Mutating a minibinder against DNA polymerase III subunit chi

The target is the chi subunit of DNA polymerase III from Burkholderiales, possibly just one domain of it. All structures and binding effects here are model predictions, not experimental findings.

Target sequence: MTATRVDFHTQVNDKIHYSCRLIRKARAANCRIIVLIDNQEQAKILDQALWSLSDADFLPHLMLNDPLARHTPILIATEINQDQELPHRDLLLNLSHQVPVNFAEFNRVIEVVAKEERDAAEARLRFRQYQQFGVKPSHTIASTT

Starting binder, 63 residues: MSEKALRKFGKNPKTPPEVRKAMKSLYKMFRQTDDEDEEEVIEKVLIELNAKLEELMEEEANQ

Modelled complex:
Amino acid sequence: MTATRVDFHTQVNDKIHYSCRLIRKARAANCRIIVLIDNQEQAKILDQALWSLSDADFLPHLMLNDPLARHTPILIATEINQDQELPHRDLLLNLSHQVPVNFAEFNRVIEVVAKEERDAAEARLRFRQYQQFGVKPSHTIASTT
Amino acid sequence: MSEKALRKFGKNPKTPPEVRKAMKSLYKMFRQTDDEDEEEVIEKVLIELNAKLEELMEEEANQ
């Protein structure tokens, strides 16, 4: 089986806005997404951003622990437990400070890293963690494209 | 909205944008309801709409 692909998108100006663009692109390719984000306050901001799209472009989304999670292509989580059955395996979009221990269950992980030095420093730690797990992560500078 | 009306609402959309609009309305209703019977009906209609969306998108790809 193919190992999980990990891509770091760095120097992002607005993590939420950039994530909405990534989610739209992934959904156009029929990928199902789990978004891992630090806390409920940030999860609410992402939720509102996804709702602000036009009705014709609506991106269906719920929290991972919702009863309808299995039937909803975009799921938002503030934590992912190692023994949790995940309904989606296509893409993990990581906006959090952690690497979930079960990241390898996904086909692809996208790490979104802001310009701020604190976020970048934390991301360098996660980059090393992926390497320690045997992954060779890629790096793309988001703001130049 | 009654069960009969919800099921008819799920069958009316004919294009991908119409299906997405209907799905948005149903997700909004799902968030607002405390009625487990209504939640169950909404879930069933959303499963049907998602399958319809996939079918319609597949038809467009084959043109």

The binder rests mainly on its second helix. There, Pro17, Arg20, Lys21 and Lys24 line the target's loop around Asp55 and Ala56, while Met23, Tyr27 and Lys28 cover a hydrophobic patch that includes target Trp51, Phe58 and Pro60. Binder Arg31 pairs with target Asp47. Binder Phe30, with Glu43 and Ile47 from the third helix, meets the target's stretch from Asp66 to His71.

Each variant is made from, and compared with, the best design so far. Mutations always refer to the binder.

Problem: How does predicted binding shift, if at all, with Pro17Trp + Phe30Tyr + Arg31Ile?

Solution: It shifts sharply downward, and no reliable pose emerges. Isoleucine cannot reproduce Arg31's salt bridge to target Asp47 or its hydrogen bonds to target His61. That may matter, but three simultaneous changes obscure the cause.

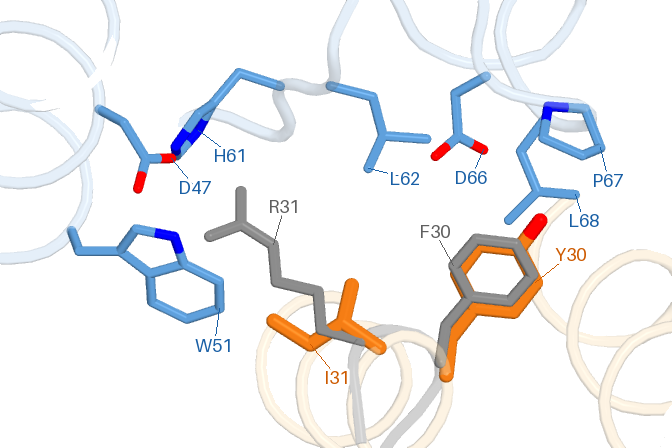
Arg31Ile and Phe30Tyr, laid onto the earlier pose near target Asp47, His61 and Leu68, with old side chains gray, new ones orange and target residues blue. These views use one predicted model apiece and draw its polar contacts as dashes; a bond that most other predictions lack is treated as absent in the text.

Problem: Is Arg20Glu + Lys28Ala + Phe30Ala likely to make the binder stickier?

Solution: No, likely far less sticky. The model cannot place it with confidence. The alanines remove side chains that lay against target Trp51 and Leu68, and glutamate brings negative charge toward target Asp57. Any of these could hurt.

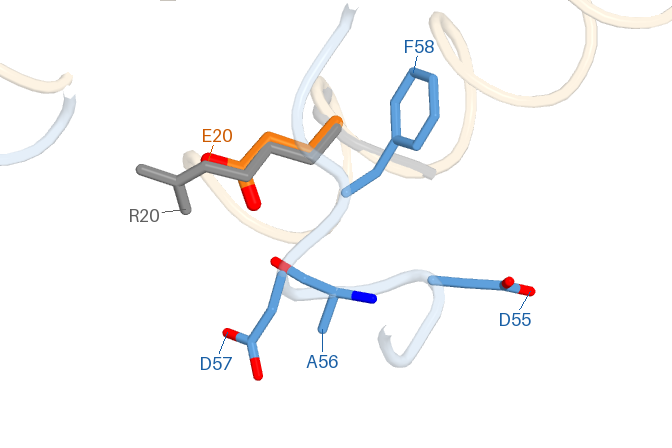
Arg20Glu, overlaid on the earlier pose beside target Ala56 and Asp57.

Problem: Does Leu6Ile + Arg20Lys reduce predicted binding?

Solution: Yes, it reduces it, leaving the pose uncertain. Lysine keeps the charge but may fit target Ala56 and Asp57 less well than arginine. Leu6, in the first helix, has no steady target contact, so any effect there is probably indirect.

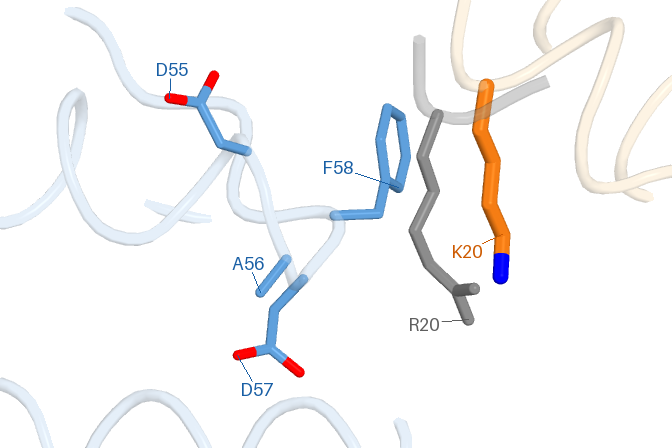
Arg20Lys near target Asp55, Ala56 and Asp57.

Problem: Which way does Met23Leu move predicted binding, if at all?

Solution: Strongly upward. Methionine touched target Pro60, whereas leucine also reaches Phe58, suggesting that its branched shape fills this hydrophobic patch better. Elsewhere, binder Met57 gains contact with target Asn30. Leu23 is carried forward.

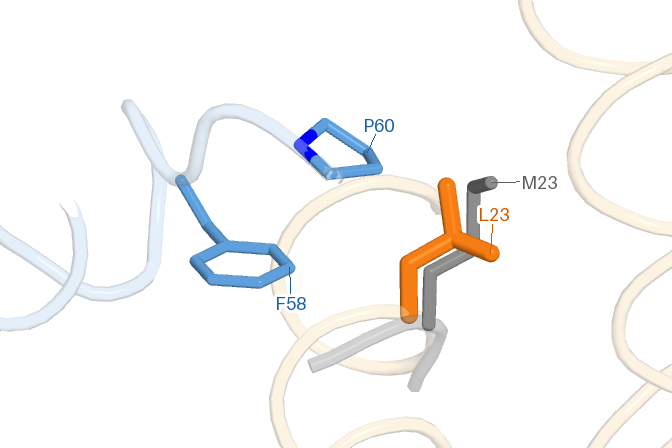
Met23Leu beside target Phe58 and Pro60.

Problem: Should we expect a stickier binder from Arg20Leu + Tyr27Gln + Leu46Gln?

Solution: No, a much less sticky one, with no dependable pose. Glutamines replace both the ring on the target's hydrophobic patch and the third-helix leucine against target Leu68, plausibly weakening the packing. Losing Arg20 may contribute too.

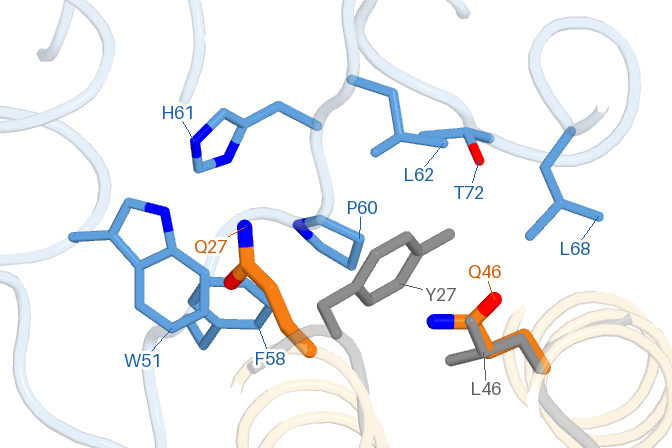
Tyr27Gln and Leu46Gln, superimposed on the earlier pose near target Trp51, Pro60 and Leu68.

Problem: Is Tyr27Lys predicted to reduce binding?

Solution: Yes, greatly, and this single change leaves no convincing pose. Tyr27 nestles among target Trp51, Phe58, Pro60 and Leu62 and hydrogen-bonds to Thr72. A flexible, charged lysine seems a poor substitute for a broad ring in such greasy surroundings.

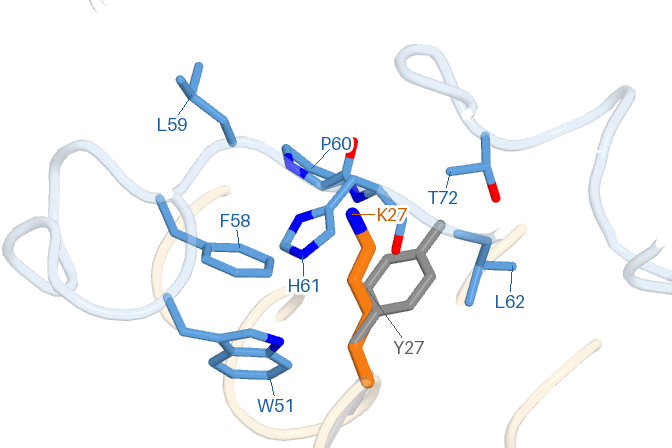
Tyr27Lys, set on the earlier pose among target Trp51, Phe58, Pro60 and Thr72.

Problem: What happens to modelled binding with Lys21Glu + Lys24Glu?

Solution: It drops steeply, and the pose becomes unreliable. Both lysines lay against target Asp55, with Lys24 forming a salt bridge. Two glutamates would probably repel that acidic loop.

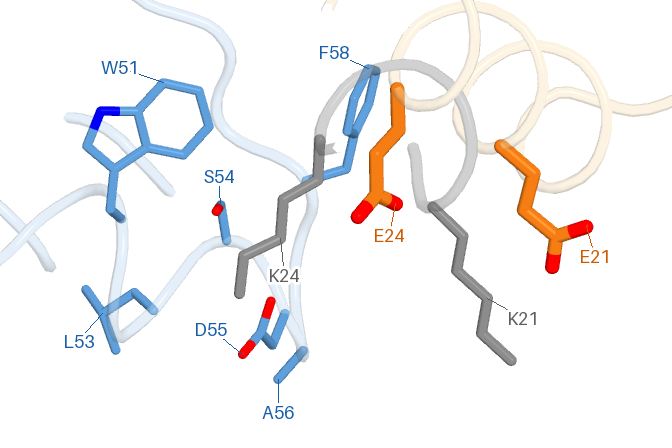
Lys21Glu and Lys24Glu around target Trp51, Asp55 and Ala56.

Problem: Is the binder likely to grip better with Tyr27Glu + Arg31Ser + Glu54Asp?

Solution: No, likely far worse, and no trustworthy placement is found. The central ring gives way to a charge, serine cannot form the salt bridge to target Asp47, and aspartate shortens the third-helix side chain that paired with target Arg32. Their effects cannot be separated here.

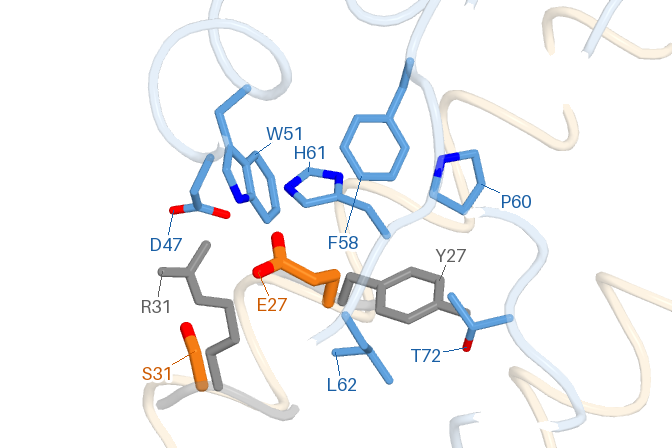
Tyr27Glu and Arg31Ser, mapped onto the earlier pose near target Asp47, Trp51 and Pro60.

Problem: Does Lys24Tyr weaken computed binding?

Solution: Yes, by a wide margin. Tyrosine still touches target Trp51 and Phe58, but loses all contact with Asp55 and the hydrogen bonds to the backbone of Trp51 and Leu53. Binder Glu54 and Met57 also lose contacts, so the poor fit may unsettle the wider interface.

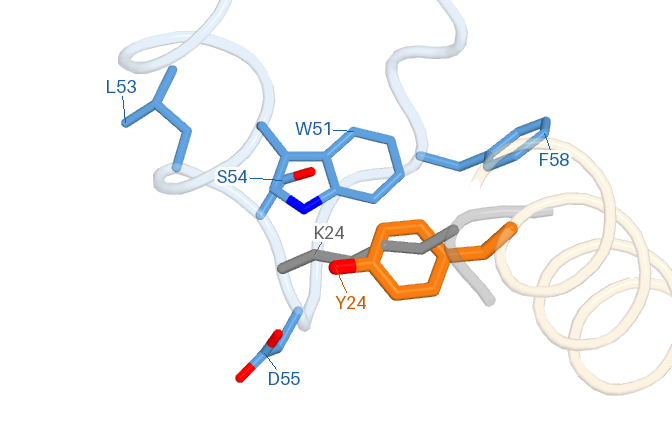
Lys24Tyr beside target Trp51, Asp55 and Phe58.

Problem: How does predicted binding respond to Phe30Tyr + Ala61Leu?

Solution: It rises. Tyrosine keeps phenylalanine's contacts with target Leu62 and Leu68 and adds a hydrogen bond to Asp66. Leu61, on the third helix, reaches target Ala29, where alanine had no steady contact, although binder Met57 leaves target Asn30. Either mutation could explain the gain, and both are kept.

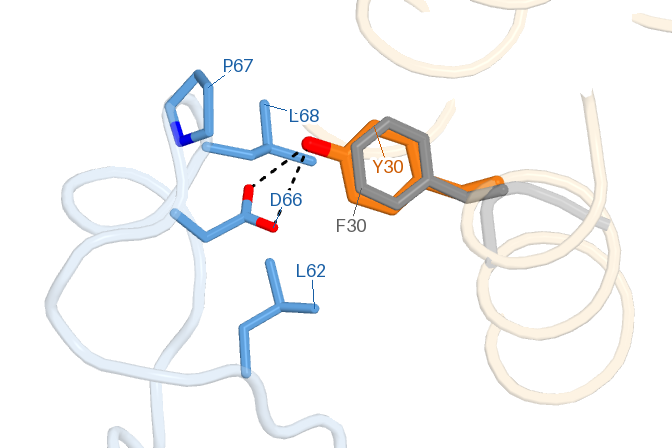
Phe30Tyr next to target Leu62, Asp66 and Leu68.

Problem: Is Tyr27Gln + Tyr30Thr likely to make the binder stickier?

Solution: No, likely much less sticky, with the pose in doubt. Smaller polar groups replace two rings that together span the target from Trp51 to Leu68, probably leaving that surface poorly covered.

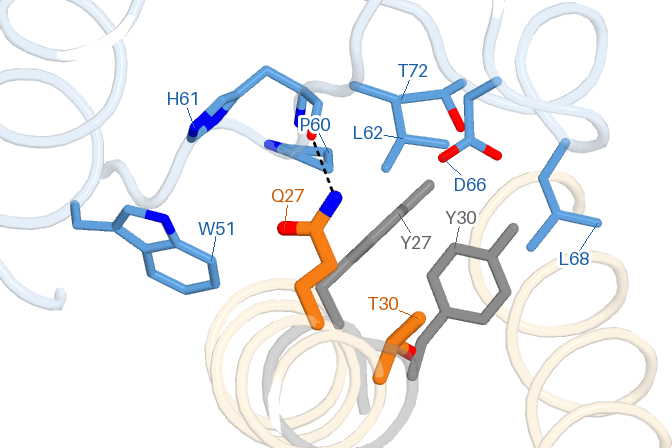
Tyr27Gln and Tyr30Thr near target Trp51, Leu62 and Asp66.

Problem: Does Glu43Ala reduce predicted binding?

Solution: No, binding roughly holds. Alanine touches target Leu68 as glutamate did, so the acidic group appears dispensable. The best design so far is unchanged.

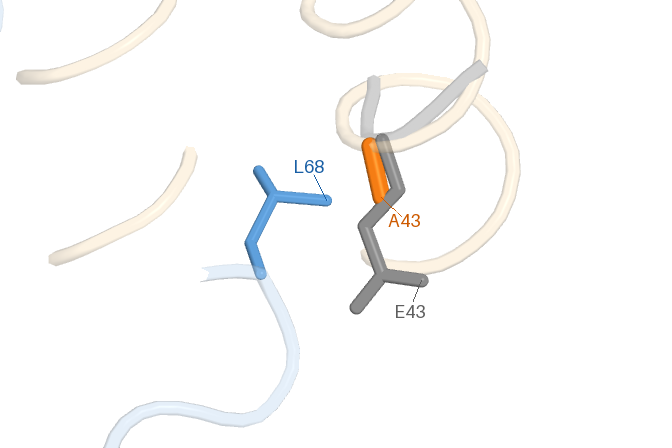
Glu43Ala against target Leu68.

Problem: Where does modelled binding go with Arg20Tyr + Arg31Lys + Ile47Arg?

Solution: Far downward, without a credible pose. Lysine may not match Arg31's combined hold on target Asp47, Trp51 and His61. Equally, Arg47 puts a charge where isoleucine met target Leu68 and His71, and Tyr20 removes one beside the acidic loop.

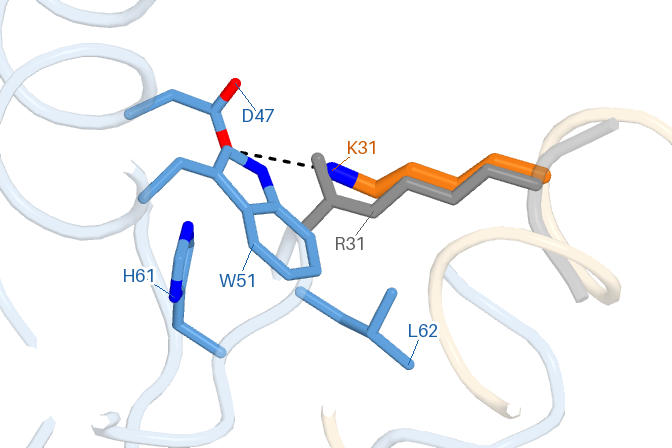
Arg31Lys near target Asp47, Trp51 and His61.

Problem: Would Leu23Lys + Tyr30Phe + Leu46Phe be expected to tighten binding?

Solution: No, it should loosen it greatly, and the model settles on no firm pose. Phe30 gives up the hydrogen bond to target Asp66, but earlier designs docked with it. Likelier causes are lysine's charge against target Phe58 and Pro60, or crowding at Leu68 by binder Phe46.

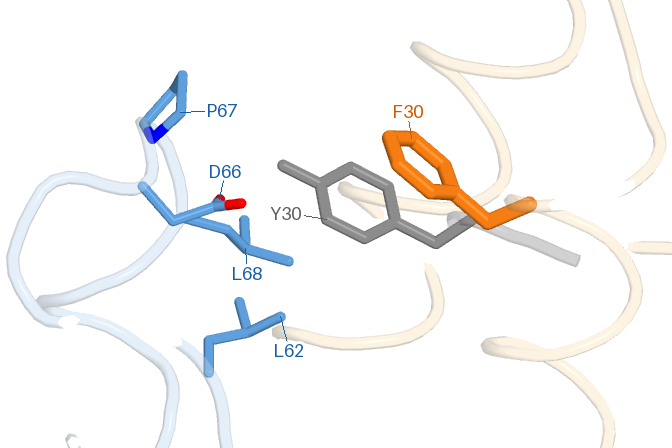
Tyr30Phe, placed on the earlier pose by target Leu62, Asp66 and Leu68.

Problem: Is Lys24Phe + Met57Thr predicted to reduce binding?

Solution: No, it stays about level, and neither mutation is kept. Phenylalanine loses lysine's polar bonds but remains against target Trp51, Asp55 and Phe58. Thr57 touches target Asn30 instead of Ala28, while binder Arg20 and Glu54 gain polar bonds that may compensate. The lysine's salt bridge thus seems replaceable, though the contacts do not fully explain why tyrosine fared so much worse.

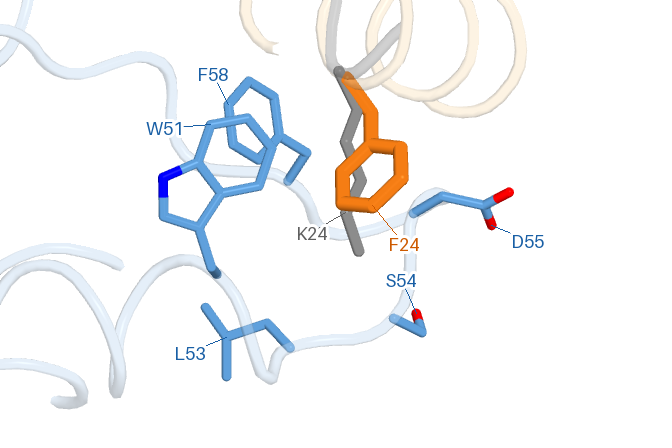
Lys24Phe beside target Trp51, Asp55 and Phe58.

Problem: How does computed binding shift, if at all, with Glu43Ala + Lys44Ser + Asn50Val?

Solution: It shifts upward, and all three are carried forward. Valine trades asparagine's hydrogen bond to the backbone of target His71 for hydrophobic contact with Pro73. Binder Glu54 gains a salt bridge to target Arg27, while binder Pro17 leaves the interface. Glu43Ala alone was neutral and position 44 has no steady target contact, so Val50 is a plausible but unproven source of the gain.

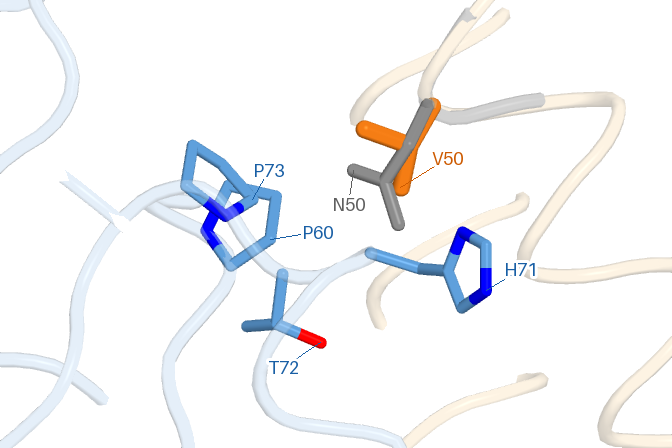
Asn50Val near target His71, Thr72 and Pro73.

Problem: Is Glu39Lys + Glu54Asp likely to make the binder stickier?

Solution: No, likely less sticky. Position 39 makes no steady contact either way. Aspartate keeps the salt bridge to target Arg27 but loses Arg32 and Asn30, suggesting that glutamate's extra length matters. The binder also loses its Arg31 hydrogen bonds to target His61 and its Val50 contact with target Pro73.

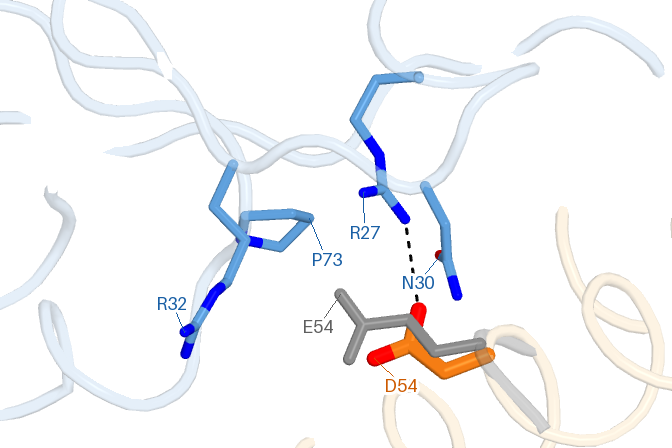
Glu54Asp among target Arg27, Asn30 and Arg32.

The best design overall carries Met23Leu + Phe30Tyr + Glu43Ala + Lys44Ser + Asn50Val + Ala61Leu. It is predicted to bind far better than the start, with a confidently modelled interface.

Final sequence: MSEKALRKFGKNPKTPPEVRKALKSLYKMYRQTDDEDEEEVIASVLIELVAKLEELMEEELNQ

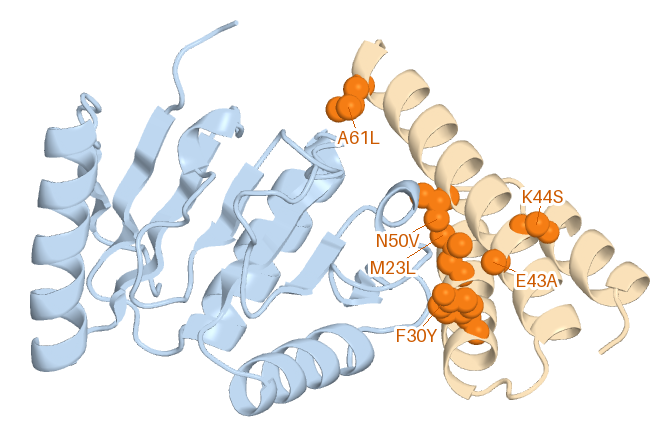
The final complex, with the target pale blue, the binder pale orange and the changed side chains as orange spheres.

Against this target, the predictions favor a second helix with a hydrophobic center. The clearest evidence supports binder Leu23 against target Phe58 and Pro60, and binder Tyr27 between target Trp51 and Thr72. They also favor a ring at position 30, with tyrosine able to bond to target Asp66. Around that center, the favored design faces the target's acidic residues with Arg20, Lys21, Lys24 and Arg31, although phenylalanine at 24 is tolerated alongside Thr57.

On the third helix, the predictions favor nonpolar side chains at 46, 47, 50 and 61 and a full-length glutamate at 54 for the target's arginines, though these were only changed in combinations. Alanine suffices at 43. They argue against charged or smaller polar groups in the hydrophobic center, acidic side chains facing the target's Asp55 loop, and tyrosine at 24.